A tryptophan on a β-strand sat among the residues of this binding site, with a tyrosine and two arginines nearby and a loop presenting a proline and a phenylalanine side by side. The target was an acetyltransferase of the GNAT family, and the design was an 83-residue minibinder.

Target sequence: MRKPKGNSVRIVRLSTSNDEAIRLLQEYYEAVCVVQRDTPEAIQGIIDDPFSAVWLAYLEEKAVGCVVLRKLASIPFAGECKRLYVQPAARGNGIANNLLEVQEDFARTKGLRWIYLDSYDDLKAAIALYLQRGYVSCARYNDNPQATVFLRKYIGSRS

Starting binder: DELYIEADMFPDAEYVGEFLEYAQQQLTPRQKAQAYEVLEEAARRDPELFRGLSPRQRELLRELYEVARRQGRDVSYAAFARQ

Computed backbone of the complex, before any changes:
């Protein structure tokens, strides 16, 4: 059996915010031109929420990617995938797919049934990955003015 | 207090049952009325989702209907009575 993902990649769920997470999020905000950025306090609030989480991906002991899951209050049994990012030099190692896999497993363990996300159509590589992982189009579920694409995935089909 | 719920978010009967309990426990009367409207539409699209409801679940569904009626919504229980 071939290994489809990088075995040197280590994914860590944060127990507290750190400088590596803040730096990667700032890189994401600049790369995607995000207007509504998270404060350090908001990130710590996500980490502290038992239904939410922040993950970092490490390649050779360097933090090279992240993803956030935030529990949605407006949709029952749902979380929101946010801030999926892998540094350009680390791409091609399956890291984004691994981050999404860990996120789904966590969400499922917490009893969530859906993961939602928004994006915009210029982010073609991210959208392609979401579709490949079984995300499908859905109606707008938030008022993010930058978002033009809305996707969701049902993750509770086996119970 | 507006929920983002749609008729196509009910993939199976287990989810329906969990949603009925959630609605009873967590929603305001206004949100319960919205939930009933969505469930009525979901039943119109896929009646099989609602055929195997337990007596408890049918009670919860009836309660949502009554809340929607009291809120002045133009709703019917006919989609569930045909089951």
């Amino acid at each position: 059996m071939r290994k489809p993902k990088g075995n040197s990649v280590r994914i860590v769920r944060l127990s507290t915010s750190n400088d590596e997470a803040i730096r990667l999020l700032q890189e994401y905000y600049e790369a995607v031109c995000v207007v509504q950025r998270d404060t350090p306090e908001a990130i710590q609030g996500i980490i502290d929420d038992p239904f939410s989480a922040v993950w970092l991906a490490y390649l050779e002991e360097k933090a090279v990617g992240c993803v956030v899951l935030r529990k949605l209050a407006s949709i029952p049994f749902a979380g929101e995938c946010k801030r999926l990012y892998v540094q350009p030099a680390a791409r091609g190692n399956g890291i984004a797919n691994n981050l999404l896999e860990v996120q789904e497993d966590f969400a499922r363990t917490k009893g969530l049934r859906w993961i939602y996300l928004d994006s915009y159509d210029d982010l073609k590589a991210a959208i392609a990955l979401y579709l490949q992982r079984g995300y499908v189009s859905c109606a707008r579920y938030n008022d993010n003015p930058q978002a033009t694409v809305f996707l969701r995935k049902y993750i509770g089909s086996r119970s | 207090d507006e929920l983002y719920i749609e008729a196509d978010m009910f993939p199976d009967a287990e989810y329906v049952g969990e949603f009925l309990e959630y609605a009873q426990q967590q929603l305001t009367p206004r949100q319960k009325a919205q939930a009933y409207e969505v469930l009525e539409e979901a039943a119109r699209r896929d009646p099989e989702l609602f055929r195997g409801l337990s007596p408890r679940q049918r009670e919860l569904l009836r309660e949502l209907y009554e809340v929607a009626r009291r809120q002045g919504r133009d709703v019917s229980y006919a989609a569930f009575a045909r089951q």

All structures were modelled, and all effects on binding were computed from them, not measured.

The binder's opening loop ran from target Ser74 and Pro76 to the strand residues Trp114, Arg152 and Tyr154. Its first helix laid Tyr15, Phe19 and Tyr22 over target Pro76 and Phe77, while its Glu14 and Glu18 formed salt bridges with target Arg113. Each trial was made from, and compared with, the best design up to that point, called the parent sequence.

Trial 1, P11M, left predicted binding essentially unchanged. Like the proline it replaced in the binder's loop, methionine rested against target Trp114 and Tyr154. Elsewhere, binder Tyr15 gained a hydrogen bond to the backbone of target Pro76, while binder Asp8 lost one to Arg152 and Met9 left Pro76. Either nonpolar side chain apparently suited the aromatic pair, and the parent sequence stayed.

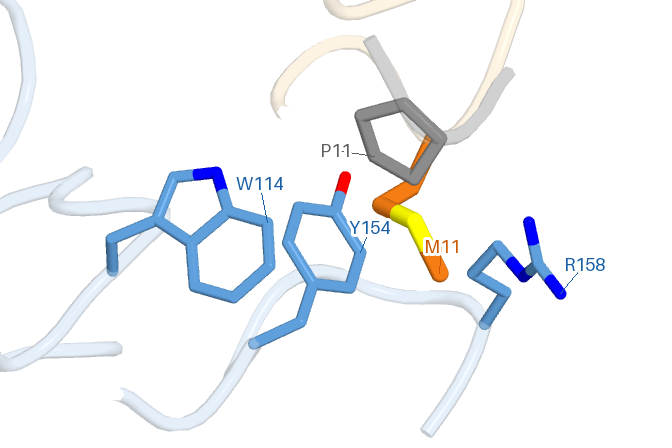
P11M beside target Trp114, Tyr154 and Arg158, with the old side chain gray, the new one orange and target residues blue. Each close-up shows one of several predicted models, with close polar atoms joined by dashes; some don't hold up in repeat predictions, and the text doesn't count them.

Trial 2, Y15F, ranked better and was carried forward. Without its hydroxyl, this ring in the first helix still touched target Phe77, Arg113 and Trp114. Binder Leu3 also reached target Pro76, while Met9 lost it. A plain ring may have suited these largely aromatic surroundings because a partly buried hydroxyl is costly without a hydrogen-bond partner.

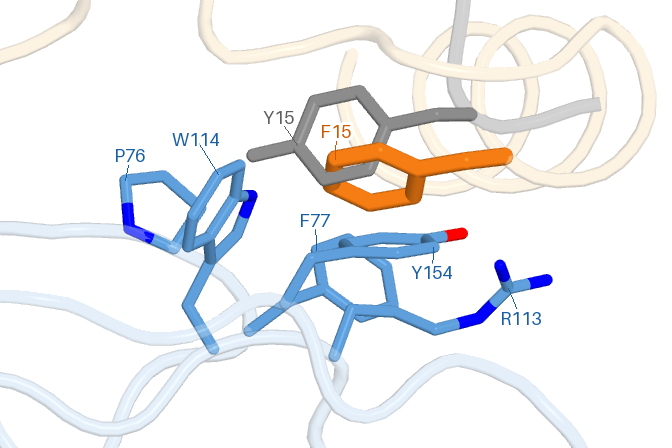
Y15F among target Pro76, Phe77, Arg113, Trp114 and Tyr154.

In trial 3, D12W ranked about level with the parent sequence and was not kept. The loop aspartate had made a salt bridge with target Arg113 and a hydrogen bond to Tyr154, whereas tryptophan found no lasting partner. Other contacts shifted too: binder Glu6 replaced Asp8 at target Arg152, Glu14 lost its salt bridge, and binder Met9 and Phe10 reached target Tyr116 and Phe77, respectively. Gains may have offset losses.

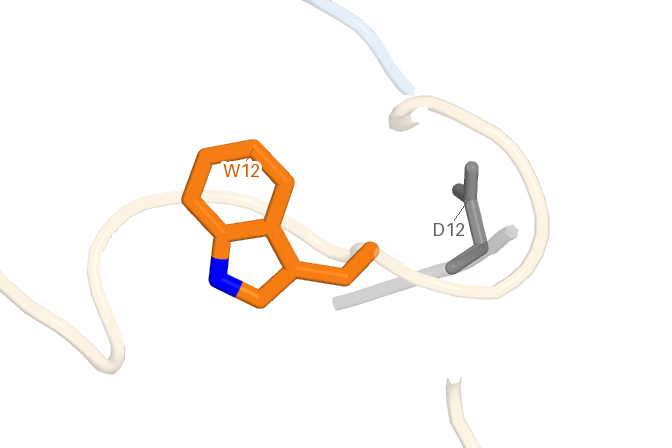
D12W, with the old binder laid onto the new pose and no target residue near enough to draw.

Trial 4, M9V+P11V+D12Y, greatly reduced predicted binding. In the parent's loop, Met9 and Pro11 had both touched target Trp114, and Asp12 had linked Arg113 and Tyr154. The variant could not be placed reliably on the target, so its contacts were unknown and no single mutation could be blamed.

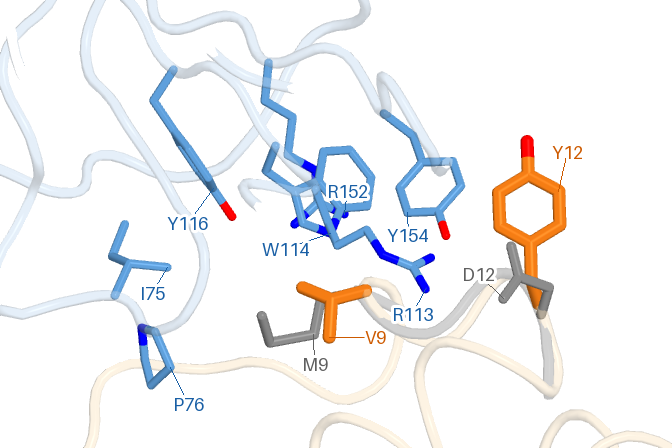
M9V and D12Y laid onto the earlier pose, near target Pro76, Arg113, Trp114, Arg152 and Tyr154.

Trial 5, D12M+E14Q+F15R, ranked far worse. It removed two acidic partners of target Arg113 and put a positive charge where the binder's ring had met that arginine, Phe77 and Trp114. Charge repulsion and lost aromatic contact were plausible causes, but no trustworthy model of the complex emerged to support them.

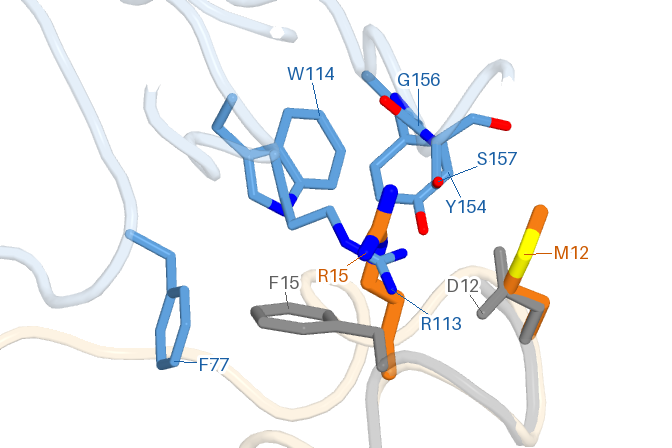
F15R and D12M laid onto the earlier pose, near target Phe77, Arg113, Trp114 and Tyr154.

F19G, in trial 6, was predicted to impair binding severely. Binder Phe19 had lain against target Pro76, and without it the binding mode became uncertain. Aromatic rings pair well with proline, whereas glycine offers no side chain and tends to loosen a helix, so both effects may have counted.

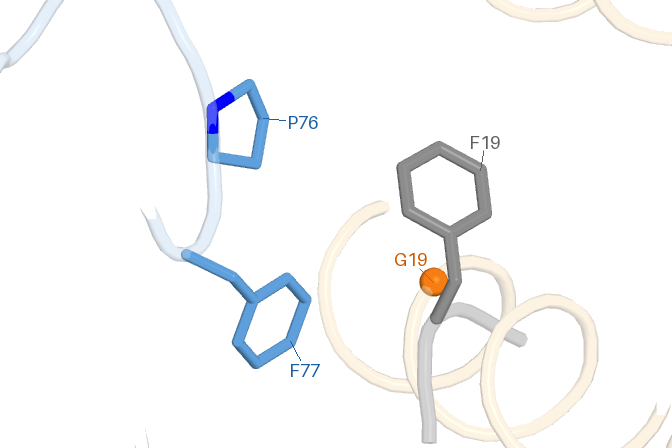
F19G opposite target Pro76 and Phe77.

Trial 7, I5L, improved predicted binding and gave a new parent sequence. This loop position touched target Pro76 before and after, and binder Leu3 added a contact with Ser74. Leucine is the same size as isoleucine but branches farther from the backbone, which may have let the loop settle more comfortably.

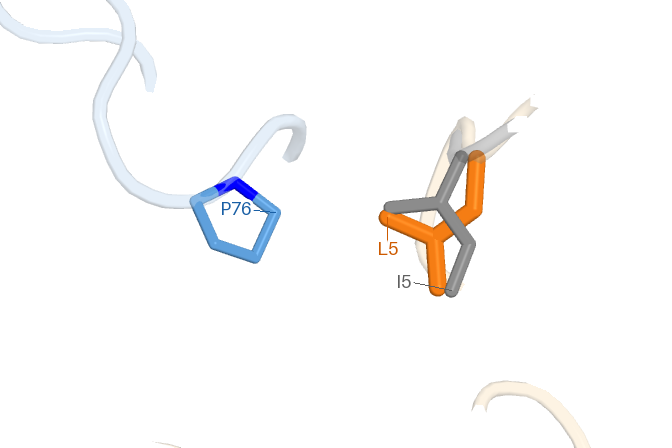
I5L next to target Pro76.

In trial 8, M9S+D12I+E18Y was expected to reduce affinity sharply. Binder Met9 had leaned on target Trp114, Asp12 and Glu18 had both paired with Arg113, and Glu18 had also touched Phe77. The variant had no dependable pose. Losing a nonpolar side chain and two charges may have been too much, though their effects could not be separated.

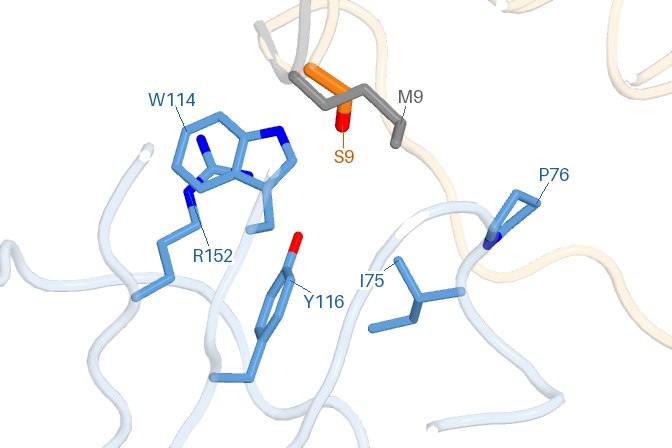
M9S laid onto the earlier pose, near target Ile75, Pro76, Trp114, Tyr116 and Arg152.

Trial 9 combined M9D+E18S+Y36F and ranked far worse. Binder Tyr36, in the second helix, had made no consistent contact with the target, so suspicion fell on Met9 and Glu18, the partners of target Trp114 and Arg113. With the variant's placement unresolved, this remained an inference.

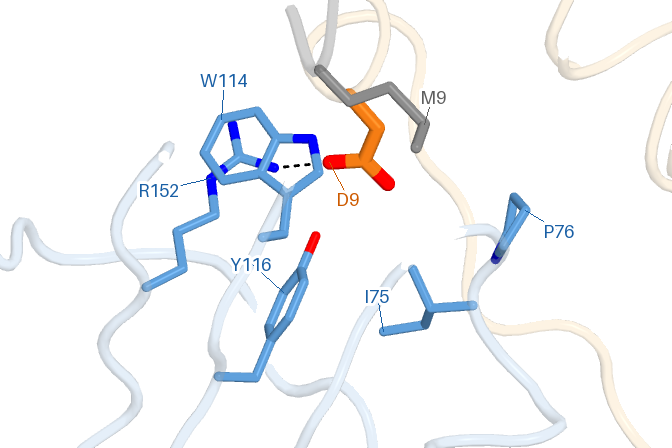
M9D with target Ile75, Pro76, Trp114, Tyr116 and Arg152.

Trial 10, E18W, strongly reduced predicted binding. Tryptophan lay against target Phe77 and Arg113 but could not replace the glutamate's salt bridge, and binder Asp12 lost its own bridge to Arg113. Binder Leu5 also moved from target Pro76 to Phe77. Added nonpolar contact seemed a poor exchange for charge pairing at this helix position.

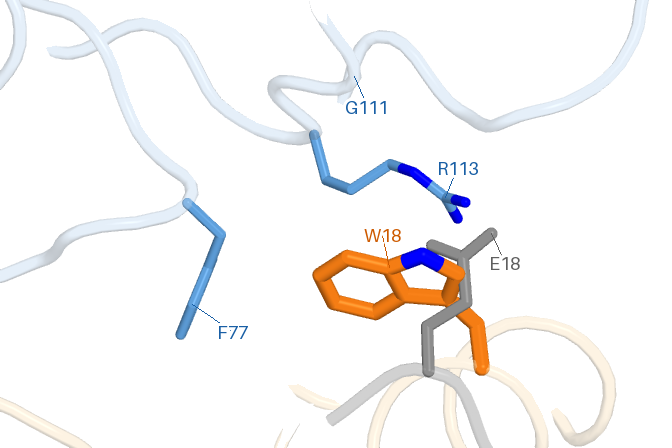
E18W beside target Phe77, Gly111 and Arg113.

Trial 11, P11M+E48S+A79E, was expected to enhance affinity, and all three mutations entered the parent sequence. Binder Met11 kept the contacts with target Trp114 and Tyr154, while loop positions 48 and 79 had no stable target contact before or after. Binder Phe15 lost touch with Trp114, and Asp12 no longer pressed against Tyr154, though their hydrogen bond remained. These contacts did not explain the gain, and P11M alone had been neutral in an earlier background.

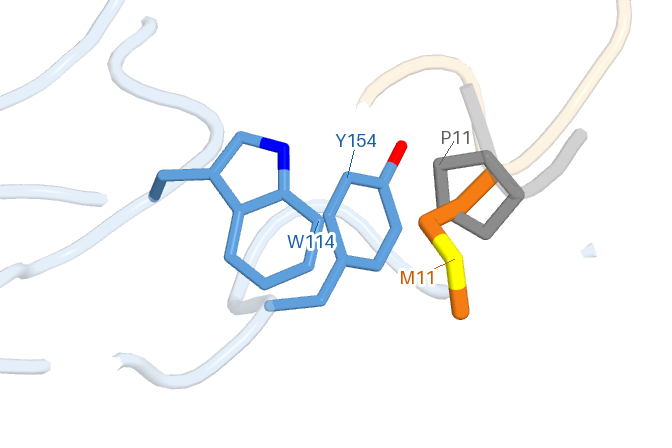
P11M against target Trp114 and Tyr154.

With F15D in trial 12, predicted binding was greatly reduced. The aspartate gave up the ring's contact with target Phe77 and formed a salt bridge with Arg113 and a hydrogen bond to Tyr154. Binder Asp12 lost those very interactions, so the new acid apparently just displaced an existing one at the cost of an aromatic contact.

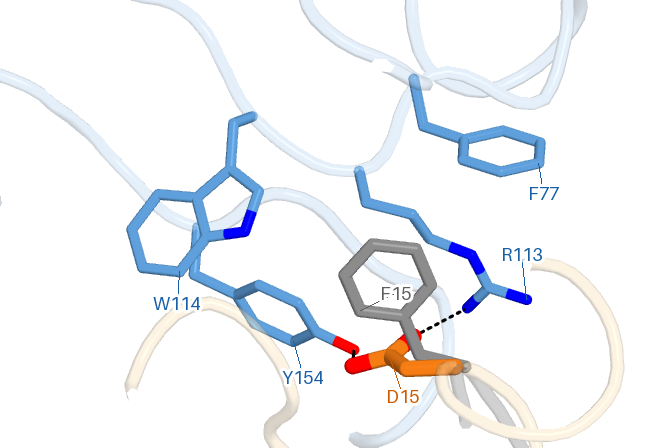
F15D among target Phe77, Arg113, Trp114 and Tyr154.

Trial 13, M11K+F15Y+E41A, ranked worse. Binder Lys11 still touched target Trp114 and Tyr154, Tyr15 added both to its contacts with Phe77 and Arg113, and position 41 in the second helix stayed out of the interface. The restored hydroxyl, consistent with trial 2, or a positive charge near the target's arginines could have been responsible, but neither was isolated here.

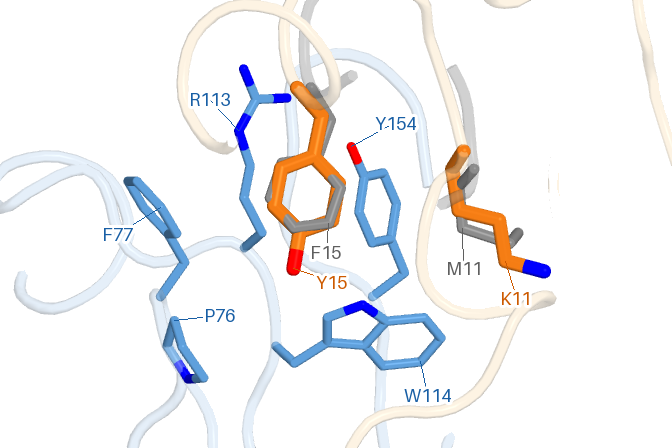
F15Y and M11K with target Pro76, Phe77, Arg113, Trp114 and Tyr154.

In trial 14, F15W was predicted to impair binding greatly. The larger ring kept target Phe77 and Arg113 and reached Trp114 and Tyr154, but binder Phe19, one helical turn away, lost its contact with Phe77. Tryptophan may have crowded its neighbour, so that touching more residues did not mean a better fit.

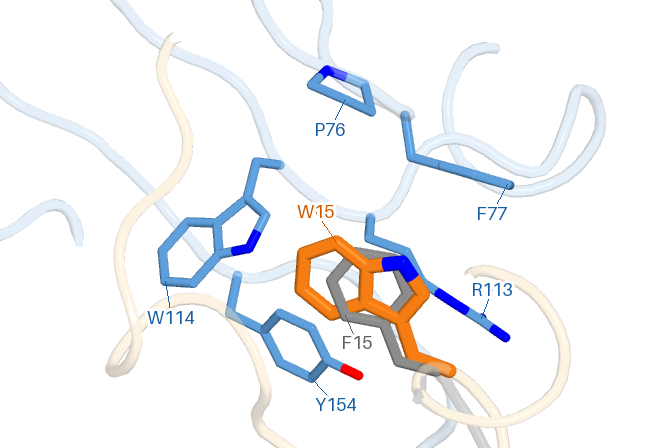
F15W beside target Phe77, Arg113, Trp114 and Tyr154.

Trial 15, Y22D, ranked far below the parent sequence. Binder Tyr22 had covered target Pro76 and Phe77 from the first helix, and the variant could not be positioned with any certainty. A short, charged side chain was probably a poor match for that nonpolar patch.

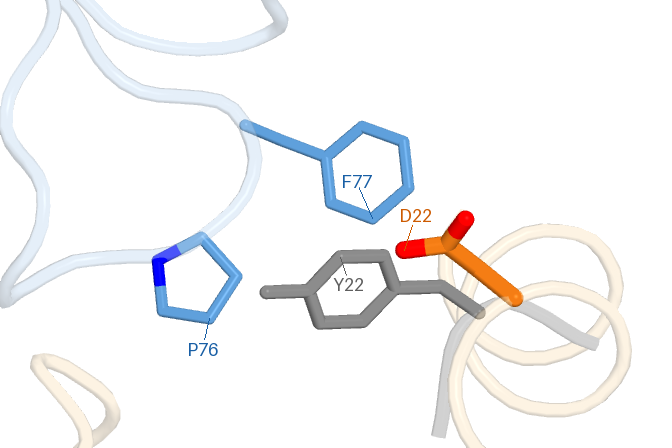
Y22D laid onto the earlier pose, facing target Pro76 and Phe77.

L5F, in trial 16, was expected to reduce affinity substantially. Phenylalanine touched target Pro76 as leucine had, but neighbouring binder Tyr4 lost contact with target Tyr141. Together with trial 7, this suggested a position sensitive to shape, where a bulky ring disturbed the loop.

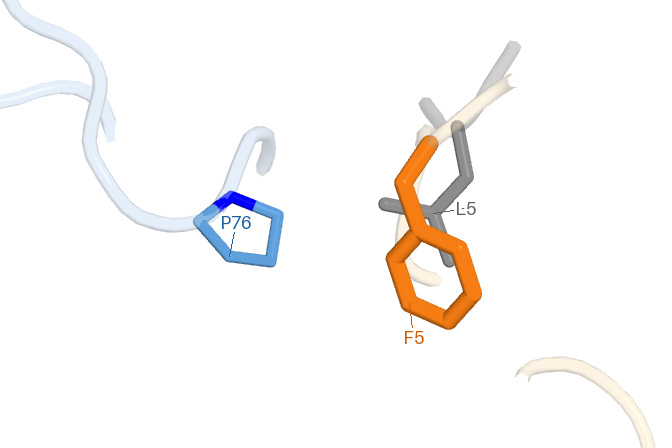
L5F next to target Pro76.

Trial 17, M9D on its own, ranked far worse. The backbone hydrogen bond to target Trp114 survived, and the aspartate gained a salt bridge with Arg152. However, binder Asp8 lost its bridge to that arginine, Leu5 left target Pro76, and Phe19 left Phe77. As in trial 12, an added acid seemed to take over a neighbour's partner while nonpolar contacts suffered.

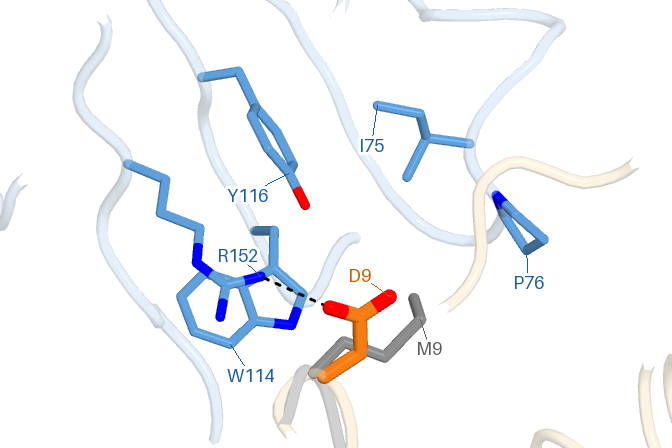
M9D among target Ile75, Pro76, Trp114, Tyr116 and Arg152.

The best design overall came from trial 11 and carried I5L+P11M+Y15F+E48S+A79E. It ranked far better than the starting binder, and its interface was predicted with confidence.

Final binder: DELYLEADMFMDAEFVGEFLEYAQQQLTPRQKAQAYEVLEEAARRDPSLFRGLSPRQRELLRELYEVARRQGRDVSYAEFARQ

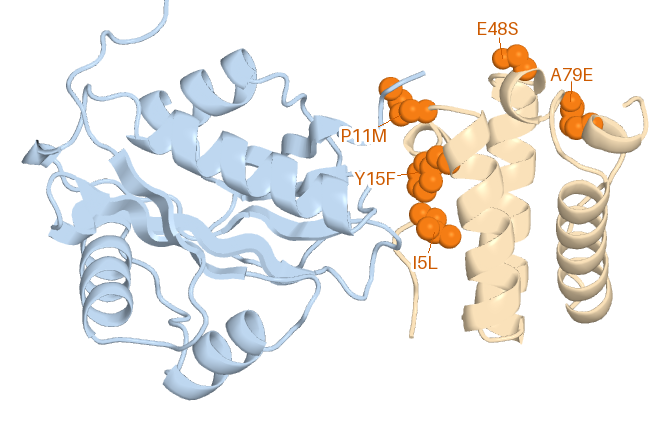
The whole final complex, with the target pale blue, the binder pale orange and side chains that differ from the start as orange spheres.

The predictions favored a binder that covered target Pro76 and Phe77 with well-fitted, largely nonpolar side chains: leucine at position 5, aromatic rings at 19 and 22, and phenylalanine at 15 in preference to tyrosine, tryptophan or aspartate. In the loop, binder Tyr4 and Met9 made backbone hydrogen bonds to target Ser74 and Trp114, and either methionine or proline at 11 suited Trp114 and Tyr154. Acids met the target's arginines, with binder Asp8 at Arg152 and Asp12, Glu14 and Glu18 around Arg113, although Asp12 could be replaced without a clear predicted cost. The changes to avoid, by these predictions, were oversized rings at binder positions 5, 15 or 18, loss of the rings at 19 or 22, and extra acids at 9 or 15 that appeared to compete for arginines already paired.